# Reading the interface of a minibinder for a Chaetoceros ABM domain-containing protein

Target, an ABM domain-containing protein from Chaetoceros: MFRQALAKQGSRLSSSQKLSRFLSTKADYTCVHVFVSVKPGTEEAFKTASLANARSSALEPGIARFDVIQQIDDPSKFVLVEVYKNDDAPAAHKETEHYNTWRETVADMMAEPRSAIKYKNIFPETAEGWDYDKDKSLE

Starting minibinder, 68 residues: SDLTEEEKDANMLRLLVKILLAEQGPAAEDSIKRMAKLPAFAGLSEERKAAVVAEAKEDYEEKQRAKQ

Structure prediction before any mutation:
């Protein structure tokens, strides 16, 4: 039986907590990169819609993390990093109100159809390494 | 069958205002003003922007009343 306990204050762990960290749960996650190019002048609008979607998506039980990142040297380019915990989670995500609101809102911002590539995690190997600390990361 | 560019821009603004209201509630006013001034909406008249914003605010207020 694996524990997902994470020590909050760094190196101060009981002997039991030290052992449980060595037995962390292996993650078998599907990571999806969604590549987005938006029309000039829609970048802030895209960020607004995508932040709202990401905050809600990060709370879905089937989602380990939901990152929104913008390319530094071309601010019209974004990647959504969507990490799903199981095979049913992508379909569950697409049924949510927050996803469908996002999809409708950004539809006319797309400079070209967005694309997606799926990956399996190699590192981190554990759920602790992937999952947001939801008490801290979602402020 | 297809929306004009003006209709697409108006729909986009409406949905973004709804998102801002859902996220920030009544405090969204400054964010809404900033959104409506973005270059993406430069093709909308000020009258059309005001109408779109008012529609989204009414929908938000109606949803808030329904939760009562």
């Amino acid at each position: 039986m694996f524990r997902q306990a994470l020590a909050k204050q760094g190196s101060r762990l009981s002997s039991s907590q030290k052992l449980s960290r060595f037995l962390s749960t292996k993650a078998d996650y599907t990571c999806v990169h969604v590549f987005v190019s938006v029309k000039p002048g829609t970048e802030e609008a895209f960020k607004t819609a995508s932040l709202a979607n990401a905050r809600s998506s990060a709370l879905e039980p089937g989602i380990a993390r939901f990152d929104v990142i913008q390319q530094i040297d071309d601010p019209s380019k974004f990647v959504l990093v969507e990490v799903y915990k199981n095979d049913d989670a992508p379909a569950a995500h697409k049924e949510t109100e927050h996803y469908n609101t996002w999809r409708e809102t950004v539809a006319d911002m797309m400079a070209e159809p967005r694309s997606a590539i799926k990956y399996k995690n190699i590192f981190p190997e554990t759920a602790e390494g992937w999952d947001y600390d939801k008490d801290k990361s979602l402020e | 069958s297809d929306l004009t560019e003006e209709e697409k821009d108006a729909n986009m603004l409406r949905l973004l205002v709804k998102i801002l209201l859902a996220e920030q509630g009544p405090a969204a006013e400054d964010s809404i003003k900033r959104m409506a001034k973005l270059p993406a909406f430069a093709g909308l008249s000020e009258e059309r922007k005001a109408a779109v914003v008012a529609e989204a605010k009414e929908d938000y207020e109606e949803k808030q009343r329904a939760k009562q």

The site was a largely helical target surface, where small alanines and threonines lay among charged residues. From the binder's first helix, Leu15, Leu16, Ile19 and Leu20 covered a patch that included target Ala45, Thr48, Ala49, Thr101 and Thr105. At one end, binder Lys8 and Met12 met target Asp108; at the other, binder Glu23 formed a salt bridge with target Arg55. Met35 in the binder's second helix and Leu38 and Ala40 in a loop completed the interface.

All structures and binding effects here were computed, not measured in a laboratory. Each round made replacements in the parent sequence, meaning the best design up to that point.

## 1. I19Q+L38M

The interface after I19Q+L38M was predicted to be far less stable. Binder Ile19 had rested on target Ala49, Thr101 and Thr105, and Leu38 on target Glu44. The variant could not be placed reliably, though putting a polar amide among those methyl groups may have been costly.

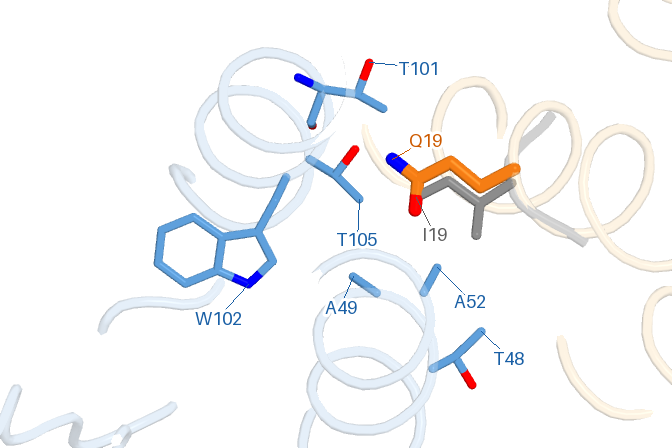
I19Q overlaid on the parent pose near target Ala49, Thr101 and Thr105, with the old side chain gray, the new one orange and target residues blue. In every panel, a dashed line is a polar contact in that particular model; some don't hold up in repeat predictions, and the text doesn't count them.

## 2. I19L+E23Q

Compared with the parent sequence, I19L+E23Q was predicted to reduce affinity sharply. Leu19 touched target Ala49 and Ala52 but left Thr101 and Thr105, while neutral Gln23 kept target Ala52 without the Arg55 salt bridge. Binder Leu16 also lost target Thr48. Altered shape and lost charge could both have mattered.

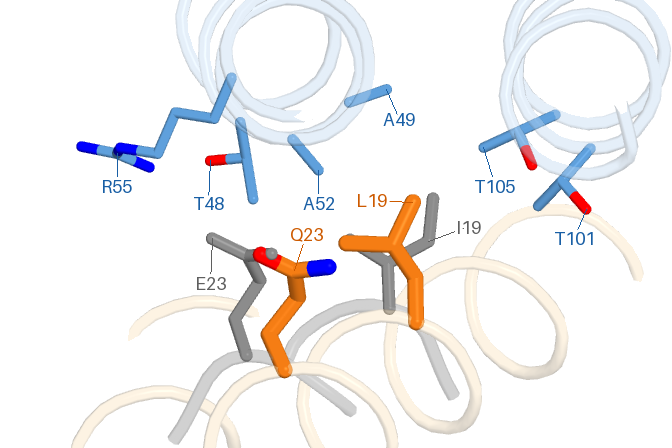
I19L+E23Q beside target Ala49, Ala52 and Arg55.

## 3. L16F+M35V

Against the target, the L16F+M35V variant performed far worse in the model. Binder Leu16 had contacted target Ala45, Thr48, Thr105 and Met109, sharing Ala45 and Thr48 with binder Met35. No dependable pose emerged; the ring may have been too bulky, or valine too short.

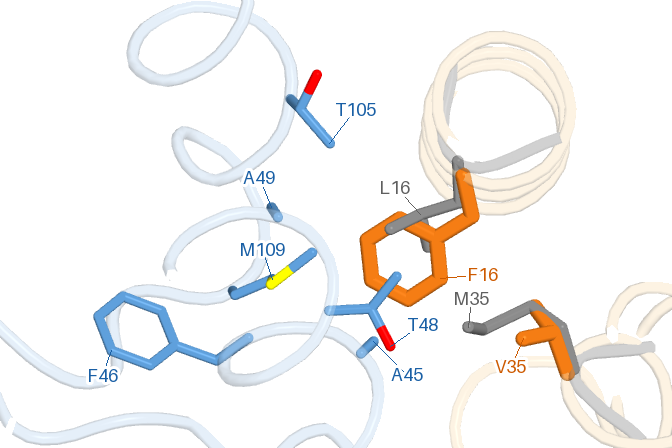
L16F+M35V overlaid on the parent pose near target Ala45, Thr48 and Met109.

## 4. L15Y+E23D

For predicted binding, L15Y+E23D was very harmful. Binder Leu15 had lain against target Glu104 and Thr105, and tyrosine brought a rigid ring to that spot. Asp23 retained the charge suited to target Arg55 but had less reach. The binding geometry was too uncertain to separate these effects.

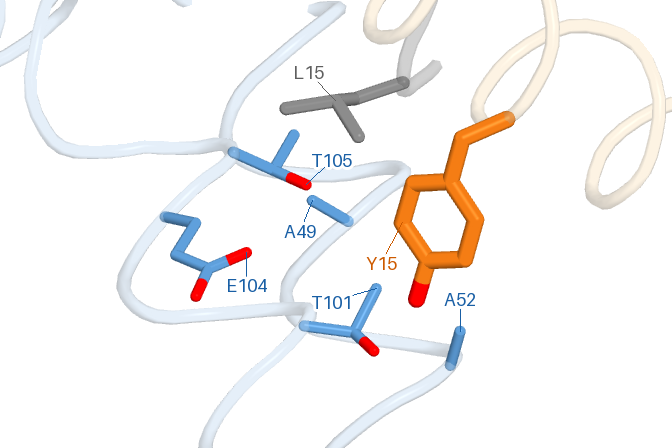
L15Y beside target Thr101, Glu104 and Thr105.

## 5. L15T+L16Y

Under L15T+L16Y, computed affinity fell steeply, and no convincing complex formed in the model. Both binder leucines had touched target Thr105. One became shorter and more polar, the other larger and aromatic, plausibly spoiling their joint fit.

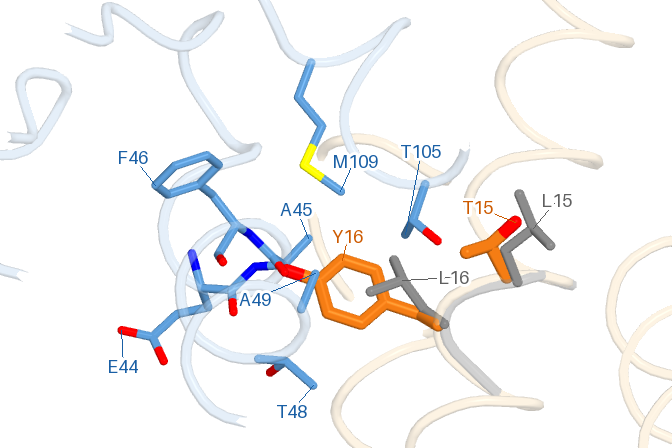
L15T+L16Y overlaid on the parent pose near target Ala45, Thr105 and Met109.

## 6. K8Y+L16I

The modelled interface after K8Y+L16I was much less stable, and its geometry was unresolved. Tyrosine removed a positive charge beside target Asp108. Isoleucine matched Leu16 in size but branched nearer the backbone, so shape may have mattered at that position.

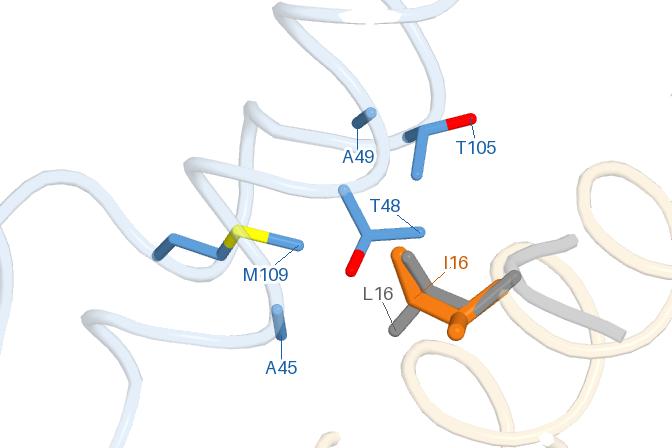
L16I beside target Ala45, Thr48, Thr105 and Met109.

## 7. L15N+I19V

L15N+I19V was predicted to lower affinity relative to the parent sequence. Asn15 kept target Thr105 but lost Glu104. Val19, a carbon shorter than isoleucine, only grazed target Thr48, Ala52 and Thr101. Thinner nonpolar packing was a likely explanation.

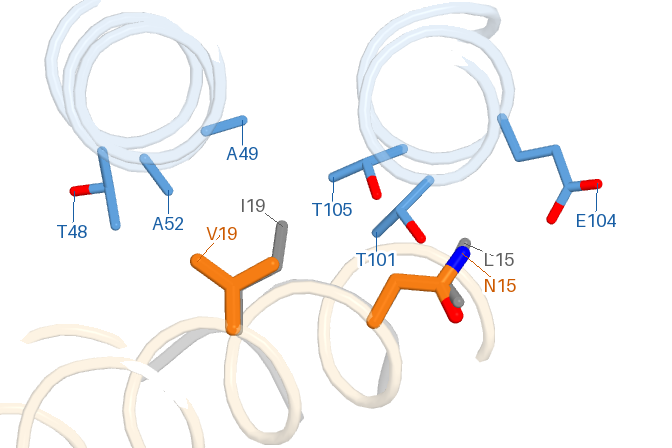
L15N+I19V near target Thr48, Ala52, Thr101 and Thr105.

## 8. M35L+P39L

The M35L+P39L variant fared far worse in the prediction and had no trustworthy pose. Binder Met35 had lain across target Ala45 and Thr48, while Pro39 had brushed target Gly41. Branching at position 35 may have fitted poorly, or losing proline may have loosened the loop.

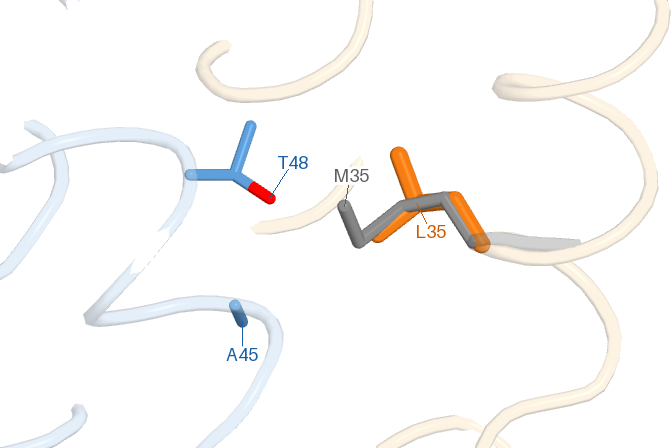
M35L overlaid on the parent pose near target Ala45 and Thr48.

## 9. K8H+E23Y

K8H+E23Y was strongly detrimental to predicted binding. It exchanged the binder's charged residues facing target Asp108 and Arg55 for largely neutral rings. Weaker electrostatic attraction was a possible cause, but the variant's position remained uncertain.

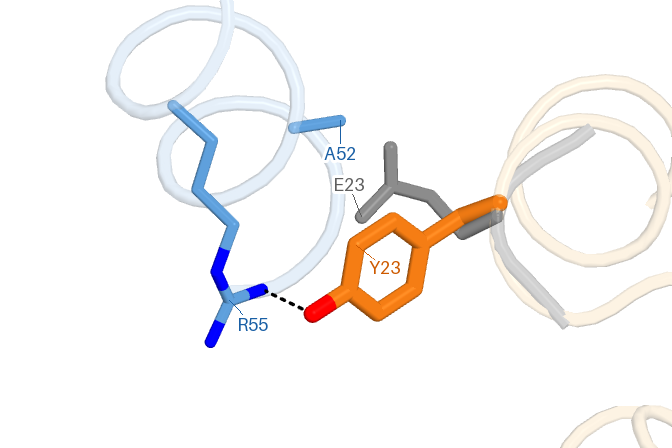
E23Y beside target Ala52 and Arg55.

## 10. E23Y+P39H

With E23Y+P39H, expected affinity dropped far below the parent's. Tyrosine again removed the acidic partner of target Arg55, and histidine replaced the loop proline near target Gly41. With no credible pose, neither replacement could be singled out.

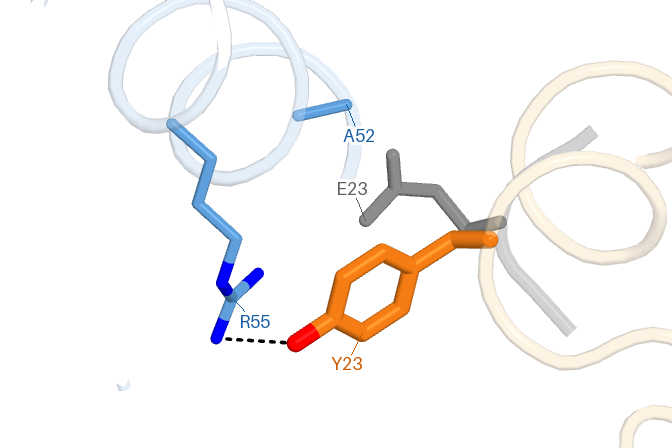
E23Y with target Ala52 and Arg55.

## 11. K8H+L15H

After K8H+L15H, the interface was predicted to be much less stable. His8 stayed against target Asp108 and added a hydrogen bond to it, while His15 kept target Thr105 but lost Glu104. The new bond apparently could not offset the lost charge or poorer packing.

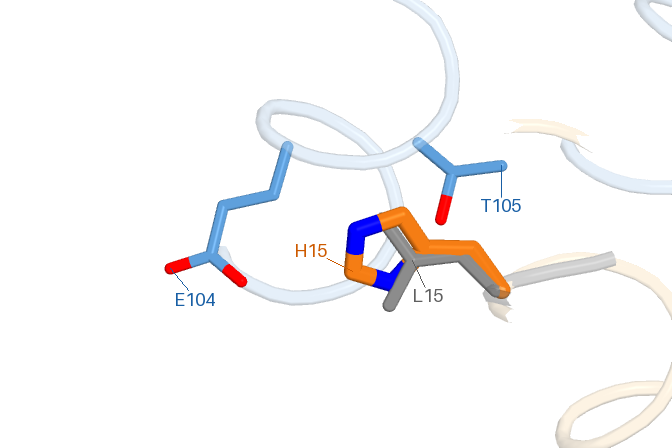
L15H beside target Glu104 and Thr105.

## 12. K8D+A40L

K8D+A40L was predicted to weaken affinity greatly compared with the parent sequence. Asp8 placed a negative charge close to target Asp108, probably causing repulsion where lysine had been complementary. Leu40 still contacted target Thr42, as alanine had, leaving its contribution unclear.

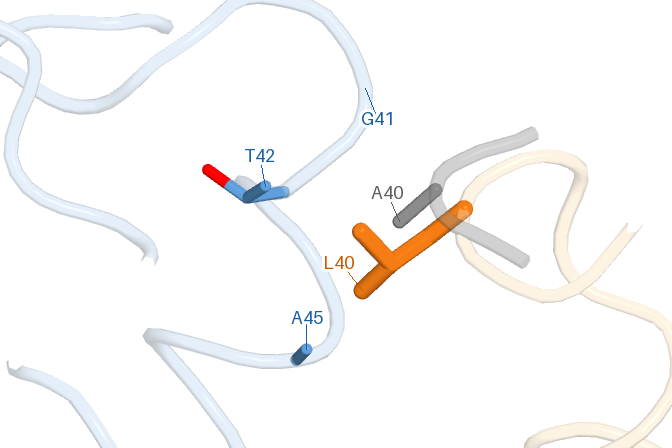
A40L near target Gly41, Thr42 and Ala45.

## 13. I19V+A40G

In the model, the I19V+A40G variant performed far worse and found no reliable placement. Each replacement removed a carbon from a contacting side chain, one facing target Ala49, Thr101 and Thr105, the other target Thr42. Glycine may also have made the loop more mobile.

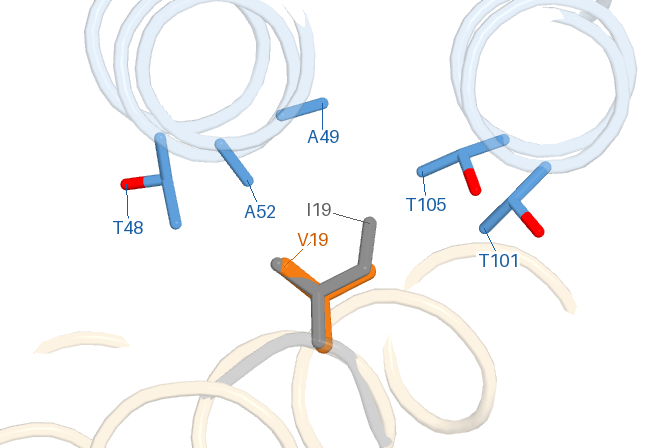
I19V near target Ala49, Thr101 and Thr105.

## 14. E23T+L38G

For computed binding, E23T+L38G was highly unfavorable. Thr23 lost the salt bridge to target Arg55 and scarcely reached Ala52, while Gly38 made no lasting contact. Binder Pro39 gained packing on target Gly41, and binder Ala40 a backbone hydrogen bond to it, but these seemingly did not compensate.

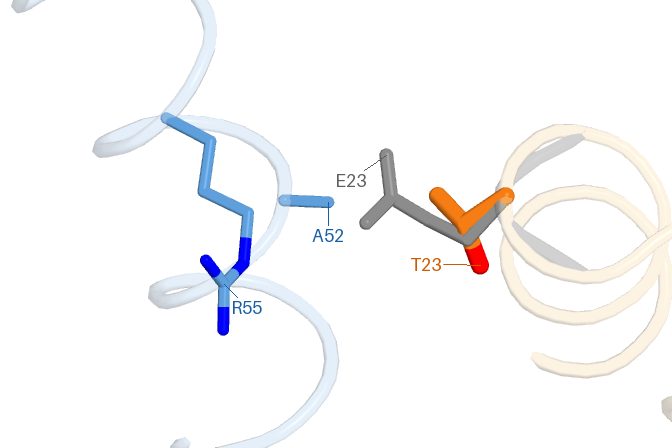
E23T beside target Ala52 and Arg55.

## 15. I19N+A40V

Under I19N+A40V, predicted affinity went down sharply, with no well-defined pose. Valine enlarged the binder side chain facing target Thr42. Asparagine put a short, polar group where Ile19 had covered target Ala49, Thr101 and Thr105, plausibly a poor match for their methyl groups.

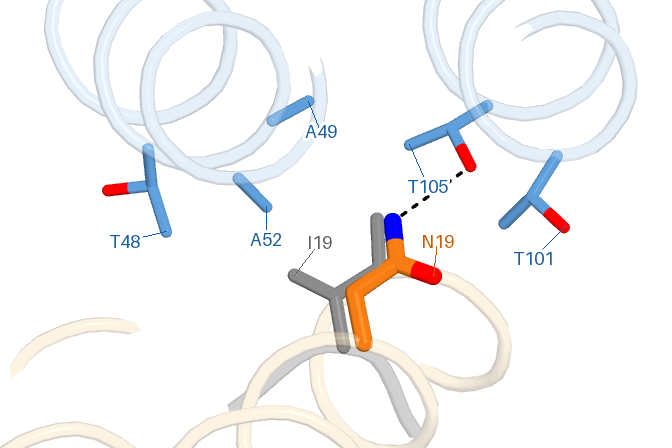
I19N near target Ala49, Thr101 and Thr105.

## 16. L15M+A40V

The interface after L15M+A40V was predicted to be more stable, and this variant became the parent sequence. Met15 contacted target Glu104 and Thr105, and Val40 target Thr42, just as their predecessors had. The contacts therefore did not explain the gain, although flexible methionine or larger valine may have fitted more closely. A40V had also appeared in round 15, which suggested that I19N was the liability there.

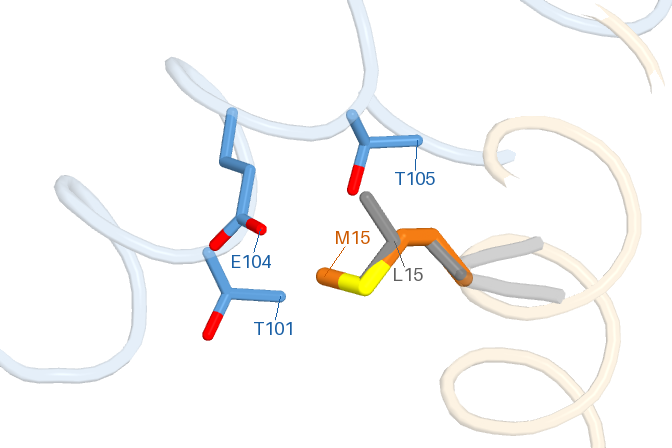
L15M beside target Thr101, Glu104 and Thr105.

## 17. M15R+E23K

Compared with the new parent, M15R+E23K was predicted to reduce affinity. Arg15 preserved the packing on target Glu104 and Thr105 and added a salt bridge to Glu104. Lys23, however, brought a positive charge near target Arg55. Turning that attraction into repulsion probably outweighed any benefit.

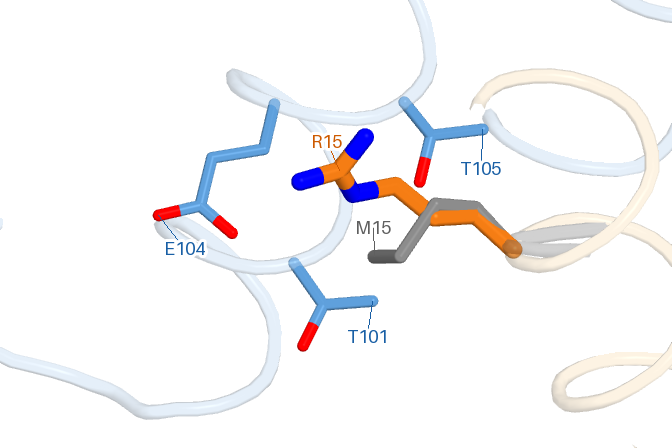
M15R beside target Thr101, Glu104 and Thr105.

## 18. K8M+L38F

The K8M+L38F variant performed worse than the parent sequence in the model. Met8 still touched target Asp108, though without a charge. Phe38 reached target Ala45 as well as Glu44, and binder Leu16 gained target Ala49. However, binder Met35 lost target Ala45 and Thr48, and binder Met15 lost target Glu104. The ring may have displaced neighboring packing.

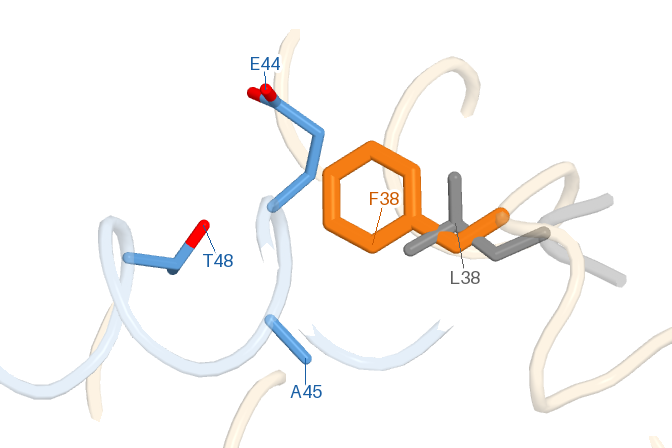
L38F near target Glu44, Ala45 and Thr48.

## 19. Q24E+L38Q

For predicted binding, Q24E+L38Q was beneficial, and both replacements were kept. Position 24 had no persistent target contact before or after. Gln38 lay against target Glu44 as leucine had, and its amide may have suited that charged neighbor better. Binder Pro39 settled against target Gly41, while binder Leu16 lost target Met109. Neither replacement could be credited alone.

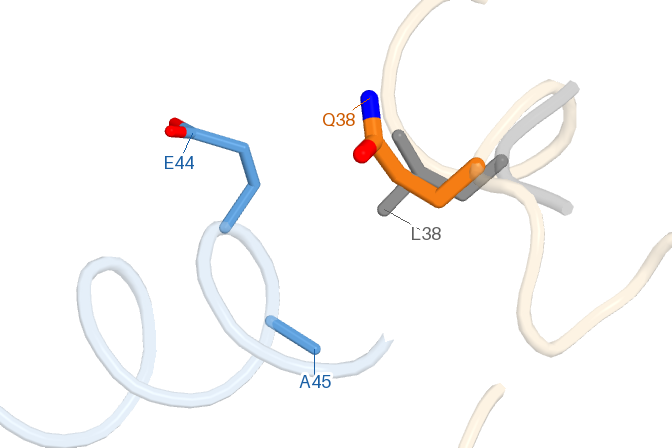
L38Q beside target Glu44 and Ala45.

## The best design and what the target favored

The best design carried L15M+Q24E+L38Q+A40V: SDLTEEEKDANMLRMLVKILLAEEGPAAEDSIKRMAKQPVFAGLSEERKAAVVAEAKEDYEEKQRAKQ

It was predicted to bind better than the starting design, with a confidently modelled interface in which binder Met15 now rested on target Thr101 and Thr105.

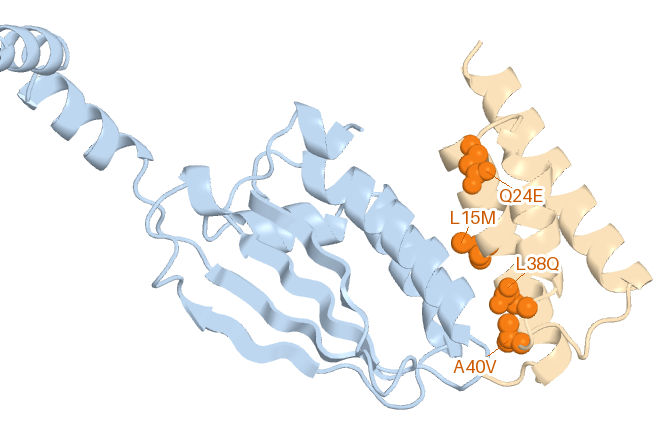
The final complex, with the target pale blue, the binder pale orange and side chains that differ from the start as orange spheres.

Because replacements came in pairs, the preference at any single position remained an inference. The predictions favored an aliphatic center, with binder Leu16, Ile19, Leu20 and Met35 covering target Ala45, Thr48, Ala49, Thr101 and Thr105, flanked by binder Met12 on target Asp108 and Met109 and by a flexible methionine at 15. They favored complementary charges at the ends, with binder Lys8 near target Asp108 and binder Glu23 paired with target Arg55. In the binder loop, they favored glutamine at 38 beside target Glu44, proline at 39 against target Gly41 and valine at 40 on target Thr42.

The predictions argued against aromatic rings at binder positions 15 and 16, shorter or polar side chains at 19, glycine in the loop, and like charges facing target Asp108 or Arg55. Even conservative exchanges at 16, 19, 23 and 35 appeared only in variants predicted to bind less well.